Client: The target is the protein HGH1 homolog from Rhagoletis pomonella, possibly a single domain of it: MANAETSEDAHTATIKELITFMHPTQRLDLKAVALTHVLSLTGSEEGKKAILTLDDVLVALFNLTNDDNHTVAKDAILSLINLSAEGEGAIRVYETAKSLIPVRRYFYIFA

The starting nanobody, numbered sequentially rather than by an antibody scheme, is: QVQLVESGGGLVQAGASLRLSCAASGSISTDGPSLLGWYRQAPGKQRELVAAIFSASGRTNYADSVKGRFTISRDRAKNMVYLQMNSLKPEDTAVYYCNFNAFGGSEEYESWGQGTQVTVSS

Predicted starting complex, target first:
Amino acid sequence: MANAETSEDAHTATIKELITFMHPTQRLDLKAVALTHVLSLTGSEEGKKAILTLDDVLVALFNLTNDDNHTVAKDAILSLINLSAEGEGAIRVYETAKSLIPVRRYFYIFA
Amino acid sequence: QVQLVESGGGLVQAGASLRLSCAASGSISTDGPSLLGWYRQAPGKQRELVAAIFSASGRTNYADSVKGRFTISRDRAKNMVYLQMNSLKPEDTAVYYCNFNAFGGSEEYESWGQGTQVTVSS
């Protein structure tokens, strides 16, 4: 059996490949396929840990929550829910969400 | 630029097997992520994804209609992608296309083959 460190490294390489296909302007079938695999990875502790070490994945998931395709948006939301199920994940997801709010939008909300 | 050539199509009876091959030629940048896929288009229908394989991880994805019957695989040394099609049904009749996508941010390298006909008779 592969040890935990070896499994995390394998997941990291996989995740870096999947991110390439997760841009919001990506062809629907490609981002849907990539997102299916990301969602699957959020179902294991090793997969979640690997995702949480990569800021780019969390940003990609947040961007896809607003996707025009409802299935893509739903799978992105489900992935984030799974990632925030524990305290460390919740903090990282919250910090990422906060970093994506632009200063101009913040001003309009309170003006 | 990558050129893709499919082969292995034909006319078979239901229940038979076929193996499709896709030969890639030309200068391929394999340093970045790429996705190889098989699509099919039946008469009067839209082209649909059948199977895909991510080049680095080897992860695969299949249409629900072919799960358990079709297997995508890759021979990196020969620049070949295969689709093993078992337990063929008349509903699998279509032109099958190989597709290659390689990405680097906003830059895309996408190629399609010319297609190979698969016909499954009852």

Which site are we discussing?

Consultant: The target's helical residues T14, E17, L18, T20, F21, D29, L30, V33, A34 and H37, and its loop residues H23, T25, Q26 and R27. Every structure and effect here comes from prediction, not measurement. Each trial makes substitutions in the parent, the best binder design so far. The starting design has no reliable pose on the target.

Client: How should P33→L, in CDR1, rank against the parent?

Consultant: Below it in predicted binding. Leucine frees the backbone from proline's ring, but neither design docks convincingly, so contacts cannot explain the drop.

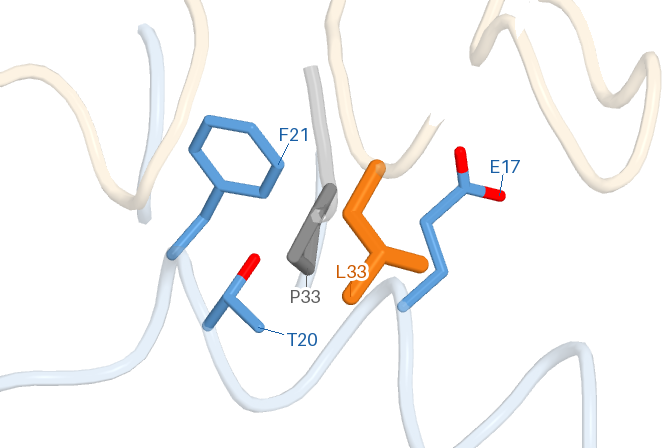
P33→L near target E17, T20 and F21, with the old side chain gray, the new one orange and target residues blue. Only one of the repeated predictions is pictured each time, with dashes for its possible hydrogen bonds; the text goes by what most predictions agree on, which may be fewer bonds.

Client: Does P33→V with N99→T in CDR3 make a better binder?

Consultant: No, a worse one in the prediction. Both new side chains branch close to the backbone, but the pose remains uncertain and their effects cannot be separated.

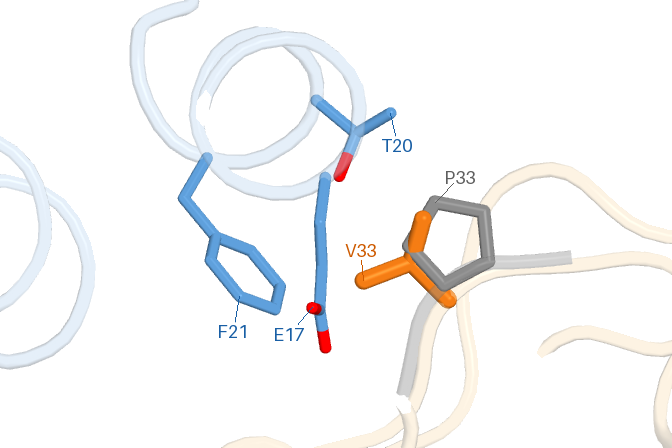
P33→V near target E17, T20 and F21.

Client: Is N99→V with N101→K, both in CDR3, worse than the parent?

Consultant: Yes, it is predicted to be worse. Two neutral amides become a hydrophobic group and a positive charge, with no dependable pose to interpret.

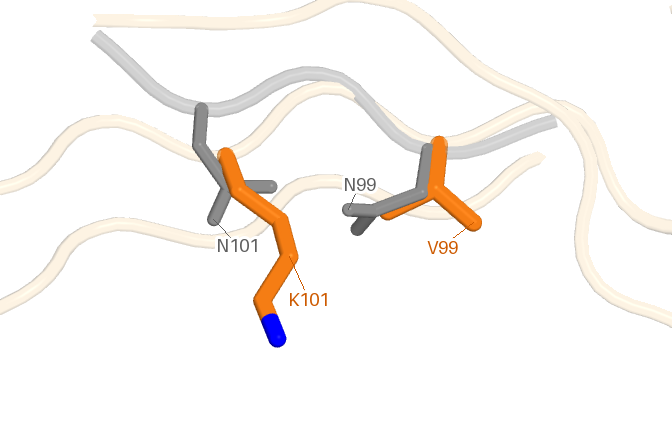
N99→V and N101→K, with the old binder laid onto the new pose and no target residue close enough to draw.

Client: Where does F54→K, in CDR2, rank?

Consultant: Below the parent in modelled binding. Losing an aromatic ring may remove useful hydrophobic surface, though the binder's placement is too uncertain to tell.

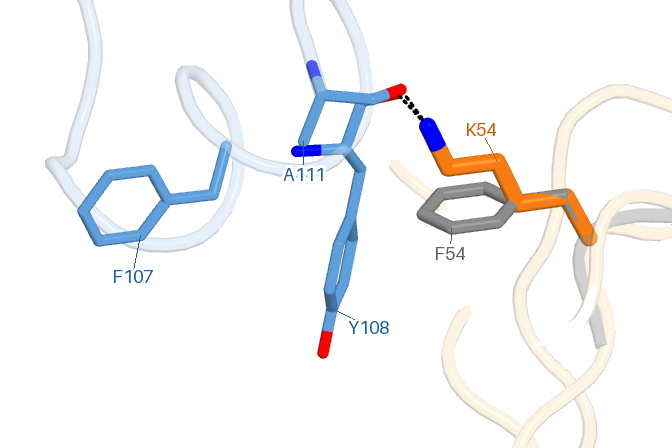
F54→K near target F107, Y108 and A111, with the old binder laid onto the new pose.

Client: Does F54→P with G105→R in CDR3 improve binding?

Consultant: No, predicted binding weakens. Adding proline and removing glycine both restrict the backbone, but again no trustworthy complex shows the cause.

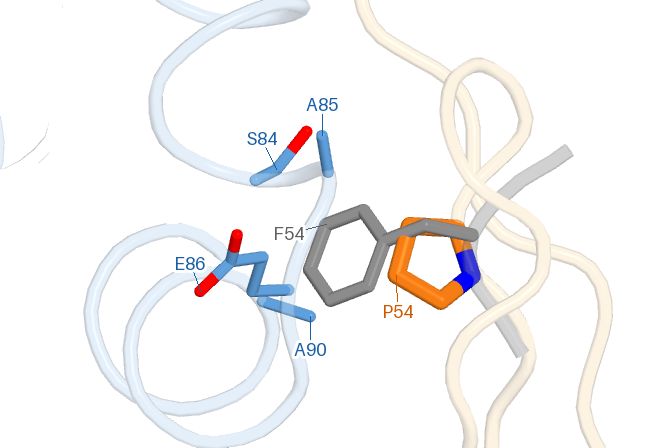
F54→P near target S84, A85, E86 and A90, with the old binder laid onto the new pose.

Client: Is N101→D with F103→P, in CDR3, worse?

Consultant: Yes, it is expected to bind less well. The loop gains a negative charge and trades an aromatic ring for proline, and docking stays unresolved. All these variants are set aside.

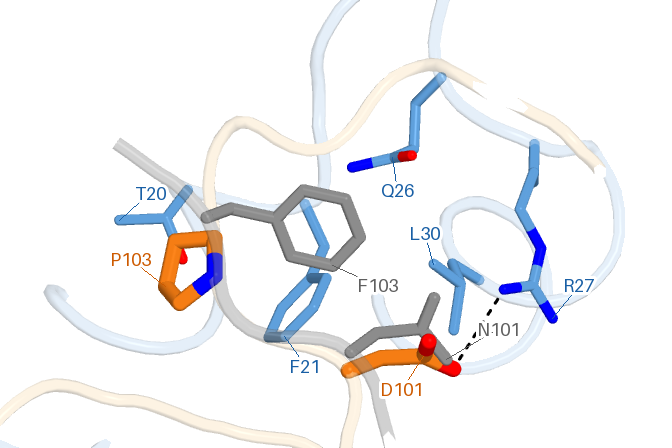
N101→D and F103→P near target T20, F21, Q26, R27 and L30.

Client: How does L35→I, in CDR1, rank?

Consultant: Far above the parent in predicted binding, and it becomes the new parent. A well-defined pose appears, with the binder's I35 against target F21 and L30. Isoleucine is as large as leucine but branches nearer the backbone, so shape probably matters at this hydrophobic patch.

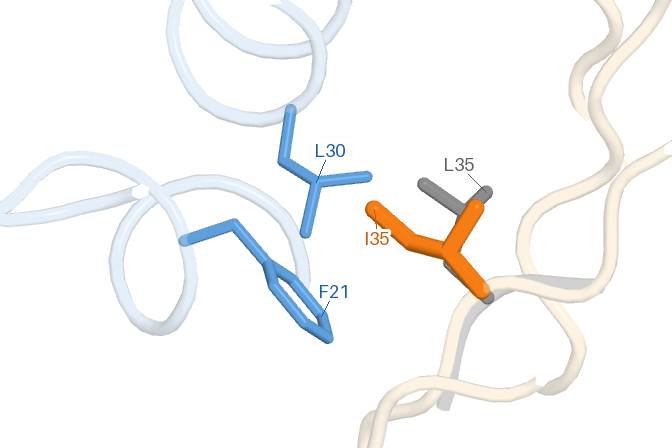
L35→I beside target F21 and L30.

Client: Does I35→M make it a better binder?

Consultant: No, a worse one by prediction, so I35 stays. Methionine still reaches target F21 and L30, but the binder's N61 loses its hydrogen bond and packing with target H37, and its N101 loses a hydrogen bond to target R27. A flexible, unbranched chain may seat the binder less precisely.

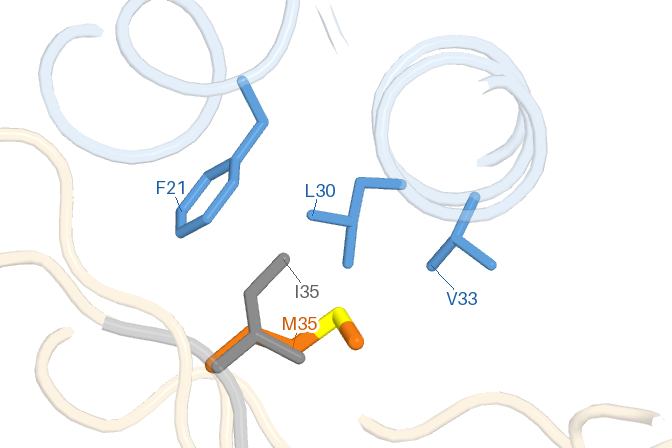
I35→M beside target F21, L30 and V33.

Client: Is F54→I with E108→P in CDR3 worse than the parent?

Consultant: Yes, far worse in the prediction, and the pose becomes unreliable. In the parent, F54 nestles among target E17, L18, F21, V33, A34 and H37, while E108 hydrogen-bonds to target Q26. Isoleucine lacks the broad ring and proline cannot make that side-chain bond, so either could be responsible.

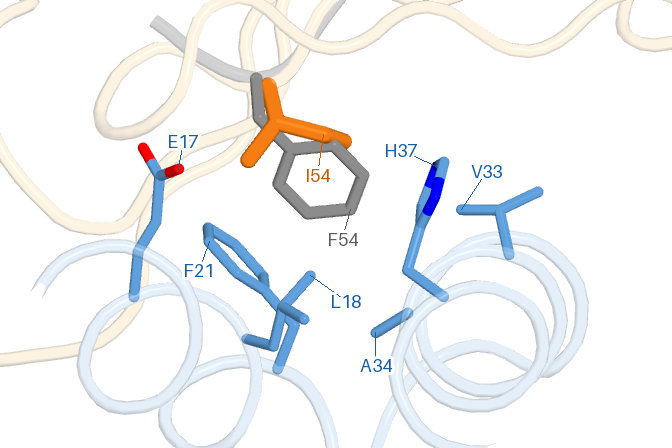
F54→I among target E17, L18, F21, V33, A34 and H37, with the variant laid onto the earlier pose.

Client: Where does S57→V in CDR2, with N101→Y, rank?

Consultant: Far below the parent in predicted binding, with no credible pose. The parent's S57 rests on target T14 and hydrogen-bonds to E17 through both side chain and backbone. Its N101 bonds to target R27 and touches L30. Valine removes a hydroxyl and tyrosine may crowd the site, but this trial cannot apportion the loss.

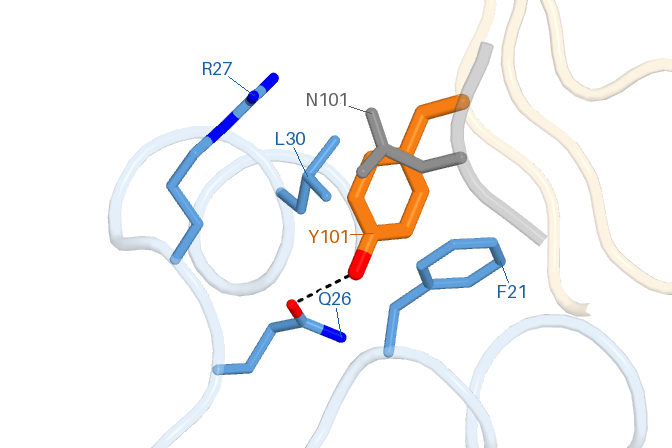
N101→Y near target F21, Q26, R27 and L30.

Client: Does S57→L alone give a better binder?

Consultant: No, modelled binding is weaker. Leucine lies against target A10 and T14 but loses serine's hydrogen bonds to target E17. The binder's S34 and S55 pick up bonds to that glutamate, apparently without compensating. This suggests position 57 needs a polar partner for E17.

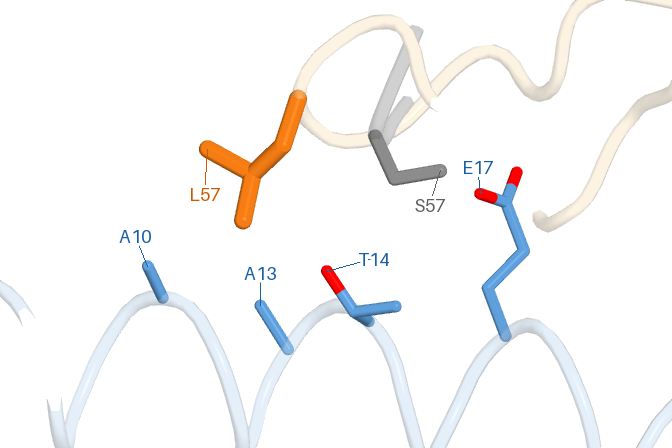
S57→L near target A10, A13, T14 and E17.

Client: Is F54→D with A56→P, both in CDR2, worse?

Consultant: Yes, predicted binding falls sharply and the pose is no longer dependable. Aspartate would put a negative charge in the ring's largely hydrophobic pocket, near target E17. Proline lacks the backbone NH that A56 presumably uses in its hydrogen bond to E17. Either could be damaging.

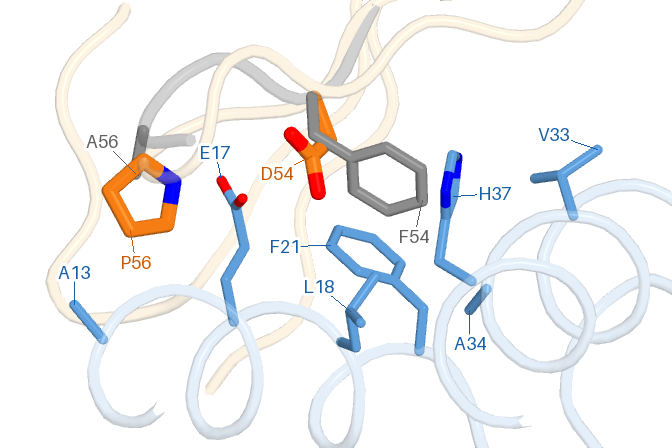
F54→D and A56→P near target A13, E17, L18, F21, V33, A34 and H37, with the variant laid onto the earlier pose.

Client: How does F54→H rank by itself?

Consultant: Far below the parent in expected binding, again without a reliable pose. Histidine is aromatic but smaller and more polar, so the pocket around target L18, F21 and V33 seems to need a hydrophobic ring. The L35→I design remains the parent.

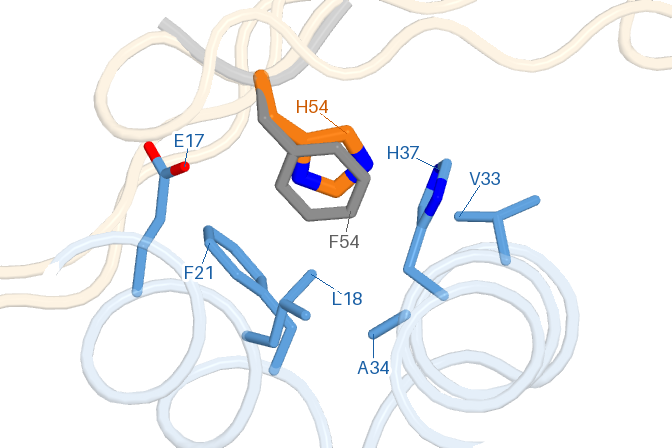
F54→H among target E17, L18, F21, V33, A34 and H37, with the variant laid onto the earlier pose.

Client: Does F103→R with E110→D, both in CDR3, improve the binder?

Consultant: Yes, greatly in the prediction, and both are carried forward. The binder's F103 only packs against target T20 and F21. Arginine lies along T20, H23 and Q26 and hydrogen-bonds to H23, T25 and Q26, as suits a long donor beside a polar loop. The binder's D110 keeps E110's salt bridge to target R27, and its N101 switches its bond from R27 to Q26.

Arginine looks the likelier contributor, but neither substitution is tested alone. The binder's N61 also lets go of target H37, so that contact seems dispensable.

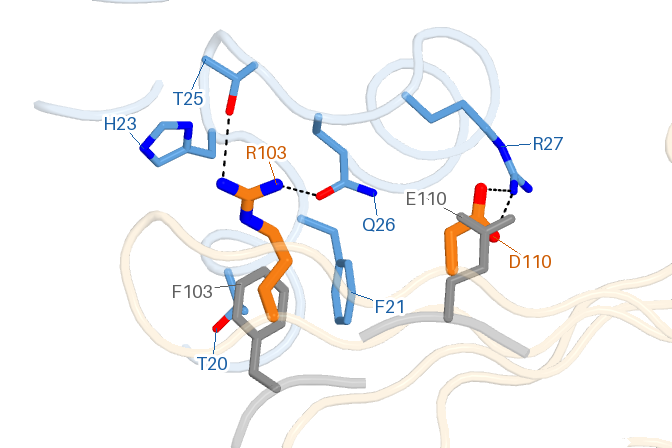
F103→R and E110→D near target T20, F21, H23, T25, Q26 and R27.

Client: Is S57→D worse than this parent?

Consultant: Yes, far worse in predicted binding. Aspartate hydrogen-bonds to target T14 but replaces serine's bonds to E17 with a nearby like charge, and repulsion probably follows. The binder's P33, S34 and S55 gain contacts with E17, while its P33 and F54 lose target F21 and its R59 loses T14. Polarity alone is not enough here.

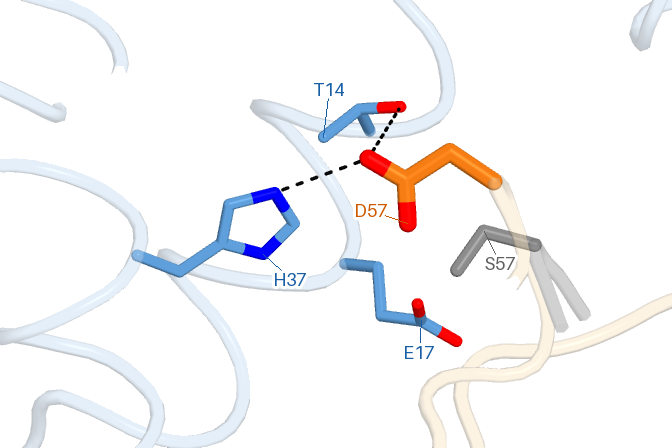
S57→D near target T14, E17 and H37.

Client: Where does S55→K in CDR2, with R103→Y, rank?

Consultant: Below the parent in the prediction, so it is not kept. The binder's S55 only grazes target E17, and lysine bonds to it through the backbone without a salt bridge. Tyrosine sits on target T20 and F21 and keeps arginine's bonds to H23 and Q26, but not T25. The binder's N101 and E108 also lose their bonds to Q26. The thinner network may explain the decline, though lysine could contribute.

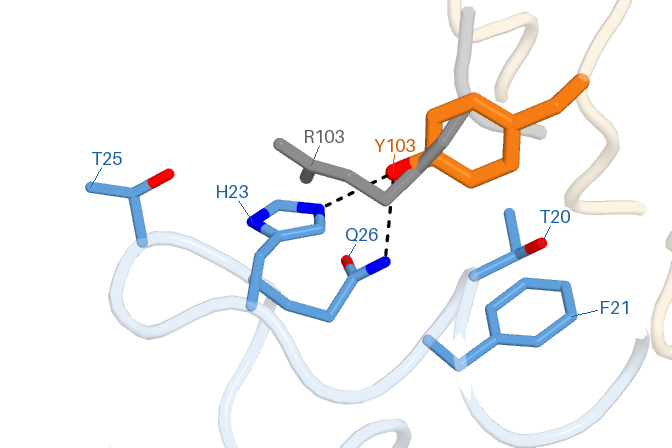
R103→Y near target T20, F21, H23, T25 and Q26.

Client: Does R59→L in CDR2, with G104→K in CDR3, make a better binder?

Consultant: Yes, predicted binding improves, and this becomes the parent. Leucine gives up arginine's hydrogen bond to target H37, keeps the packing on T14 and H37, and adds L18, plausibly extending the hydrophobic contact beside the binder's F54. Neither glycine nor lysine at 104 touches the target consistently, though an indirect effect is possible.

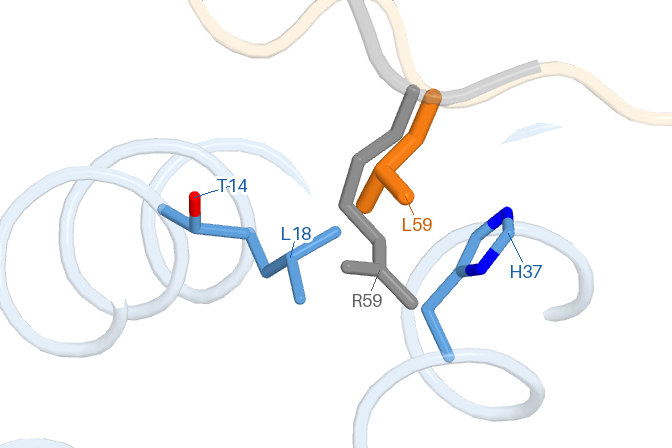
R59→L beside target T14, L18 and H37.

Client: Is F54→L with N61→L, both in CDR2, worse?

Consultant: Yes, it is modelled as worse, and the parent stays. Leucine at 54 keeps target E17 and L18 but loses F21, V33, A34 and H37. Leucine at 61 retains target V33 and adds T36, while the binder's P33 gains contact with target E17 and its T60 a backbone bond to H37. An underfilled pocket at 54 is the likely cost, though the pair is not separated.

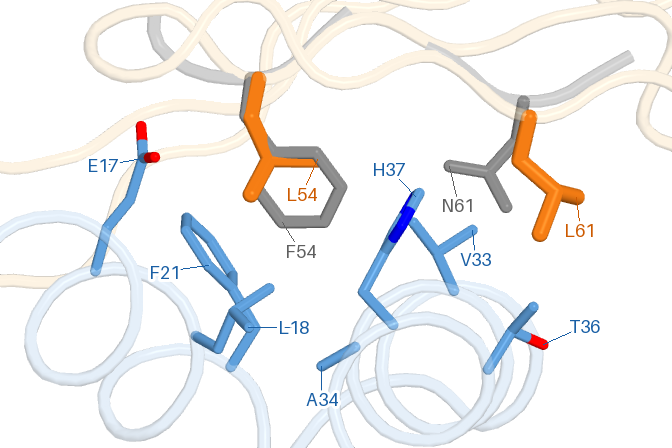
F54→L and N61→L near target E17, L18, F21, V33, A34, T36 and H37.

Client: How does S55→M rank?

Consultant: About level with the parent in predicted binding, so serine stays. In this parent, S55 makes a backbone hydrogen bond to target E17, whereas methionine hardly meets it. That bond seems to matter little.

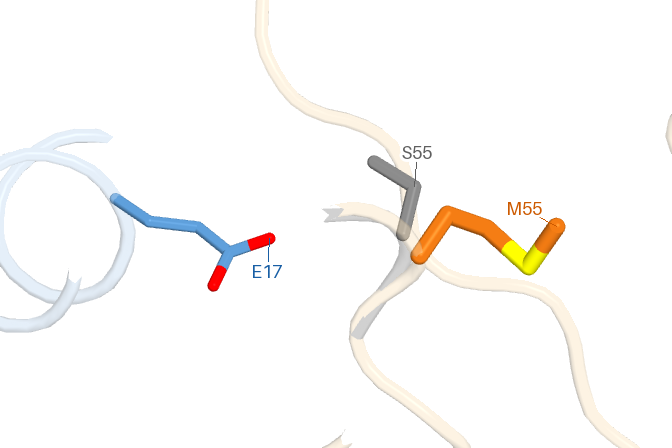
S55→M near target E17.

Client: Which design is best overall?

Consultant: The one carrying L35→I, R59→L, F103→R, G104→K and E110→D. It is predicted to bind far better than the start, with a confidently modelled interface.

Its sequence is: QVQLVESGGGLVQAGASLRLSCAASGSISTDGPSILGWYRQAPGKQRELVAAIFSASGLTNYADSVKGRFTISRDRAKNMVYLQMNSLKPEDTAVYYCNFNARKGSEEYDSWGQGTQVTVSS

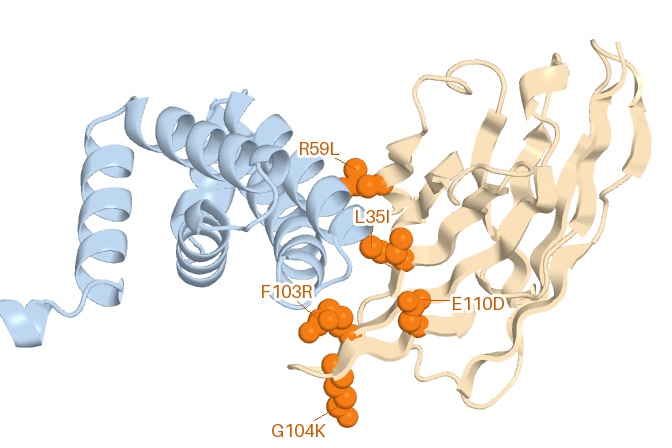
The whole final complex, with the target pale blue, the binder pale orange and side chains that differ from the start as orange spheres.

Client: What does this target want from a binder?

Consultant: The predictions favor closely fitted hydrophobic side chains on its helices. Isoleucine at binder position 35 suits target F21 and L30 better than leucine or methionine. Phenylalanine at 54 fills the neighboring pocket, and every variant replacing it fares worse. Leucine at 59 appears to extend that patch over target T14, L18 and H37.

Around it, they favor hydrogen-bond partners. Target E17 takes the binder's S57 hydroxyl and the CDR2 backbone. The target's loop from H23 to Q26 takes the binder's R103, with N101 and E108 also bonding to Q26. Target R27 pairs with an acid at binder position 110 and contacts N99 and the framework's Y39 and W112, although those contacts are not tested individually.

The predictions argue against a smaller or more polar residue at 54, a bulky hydrophobic one at 57, and especially an acid at 57 facing target E17. On less direct evidence, they also discourage proline where the CDR2 backbone bonds to that glutamate.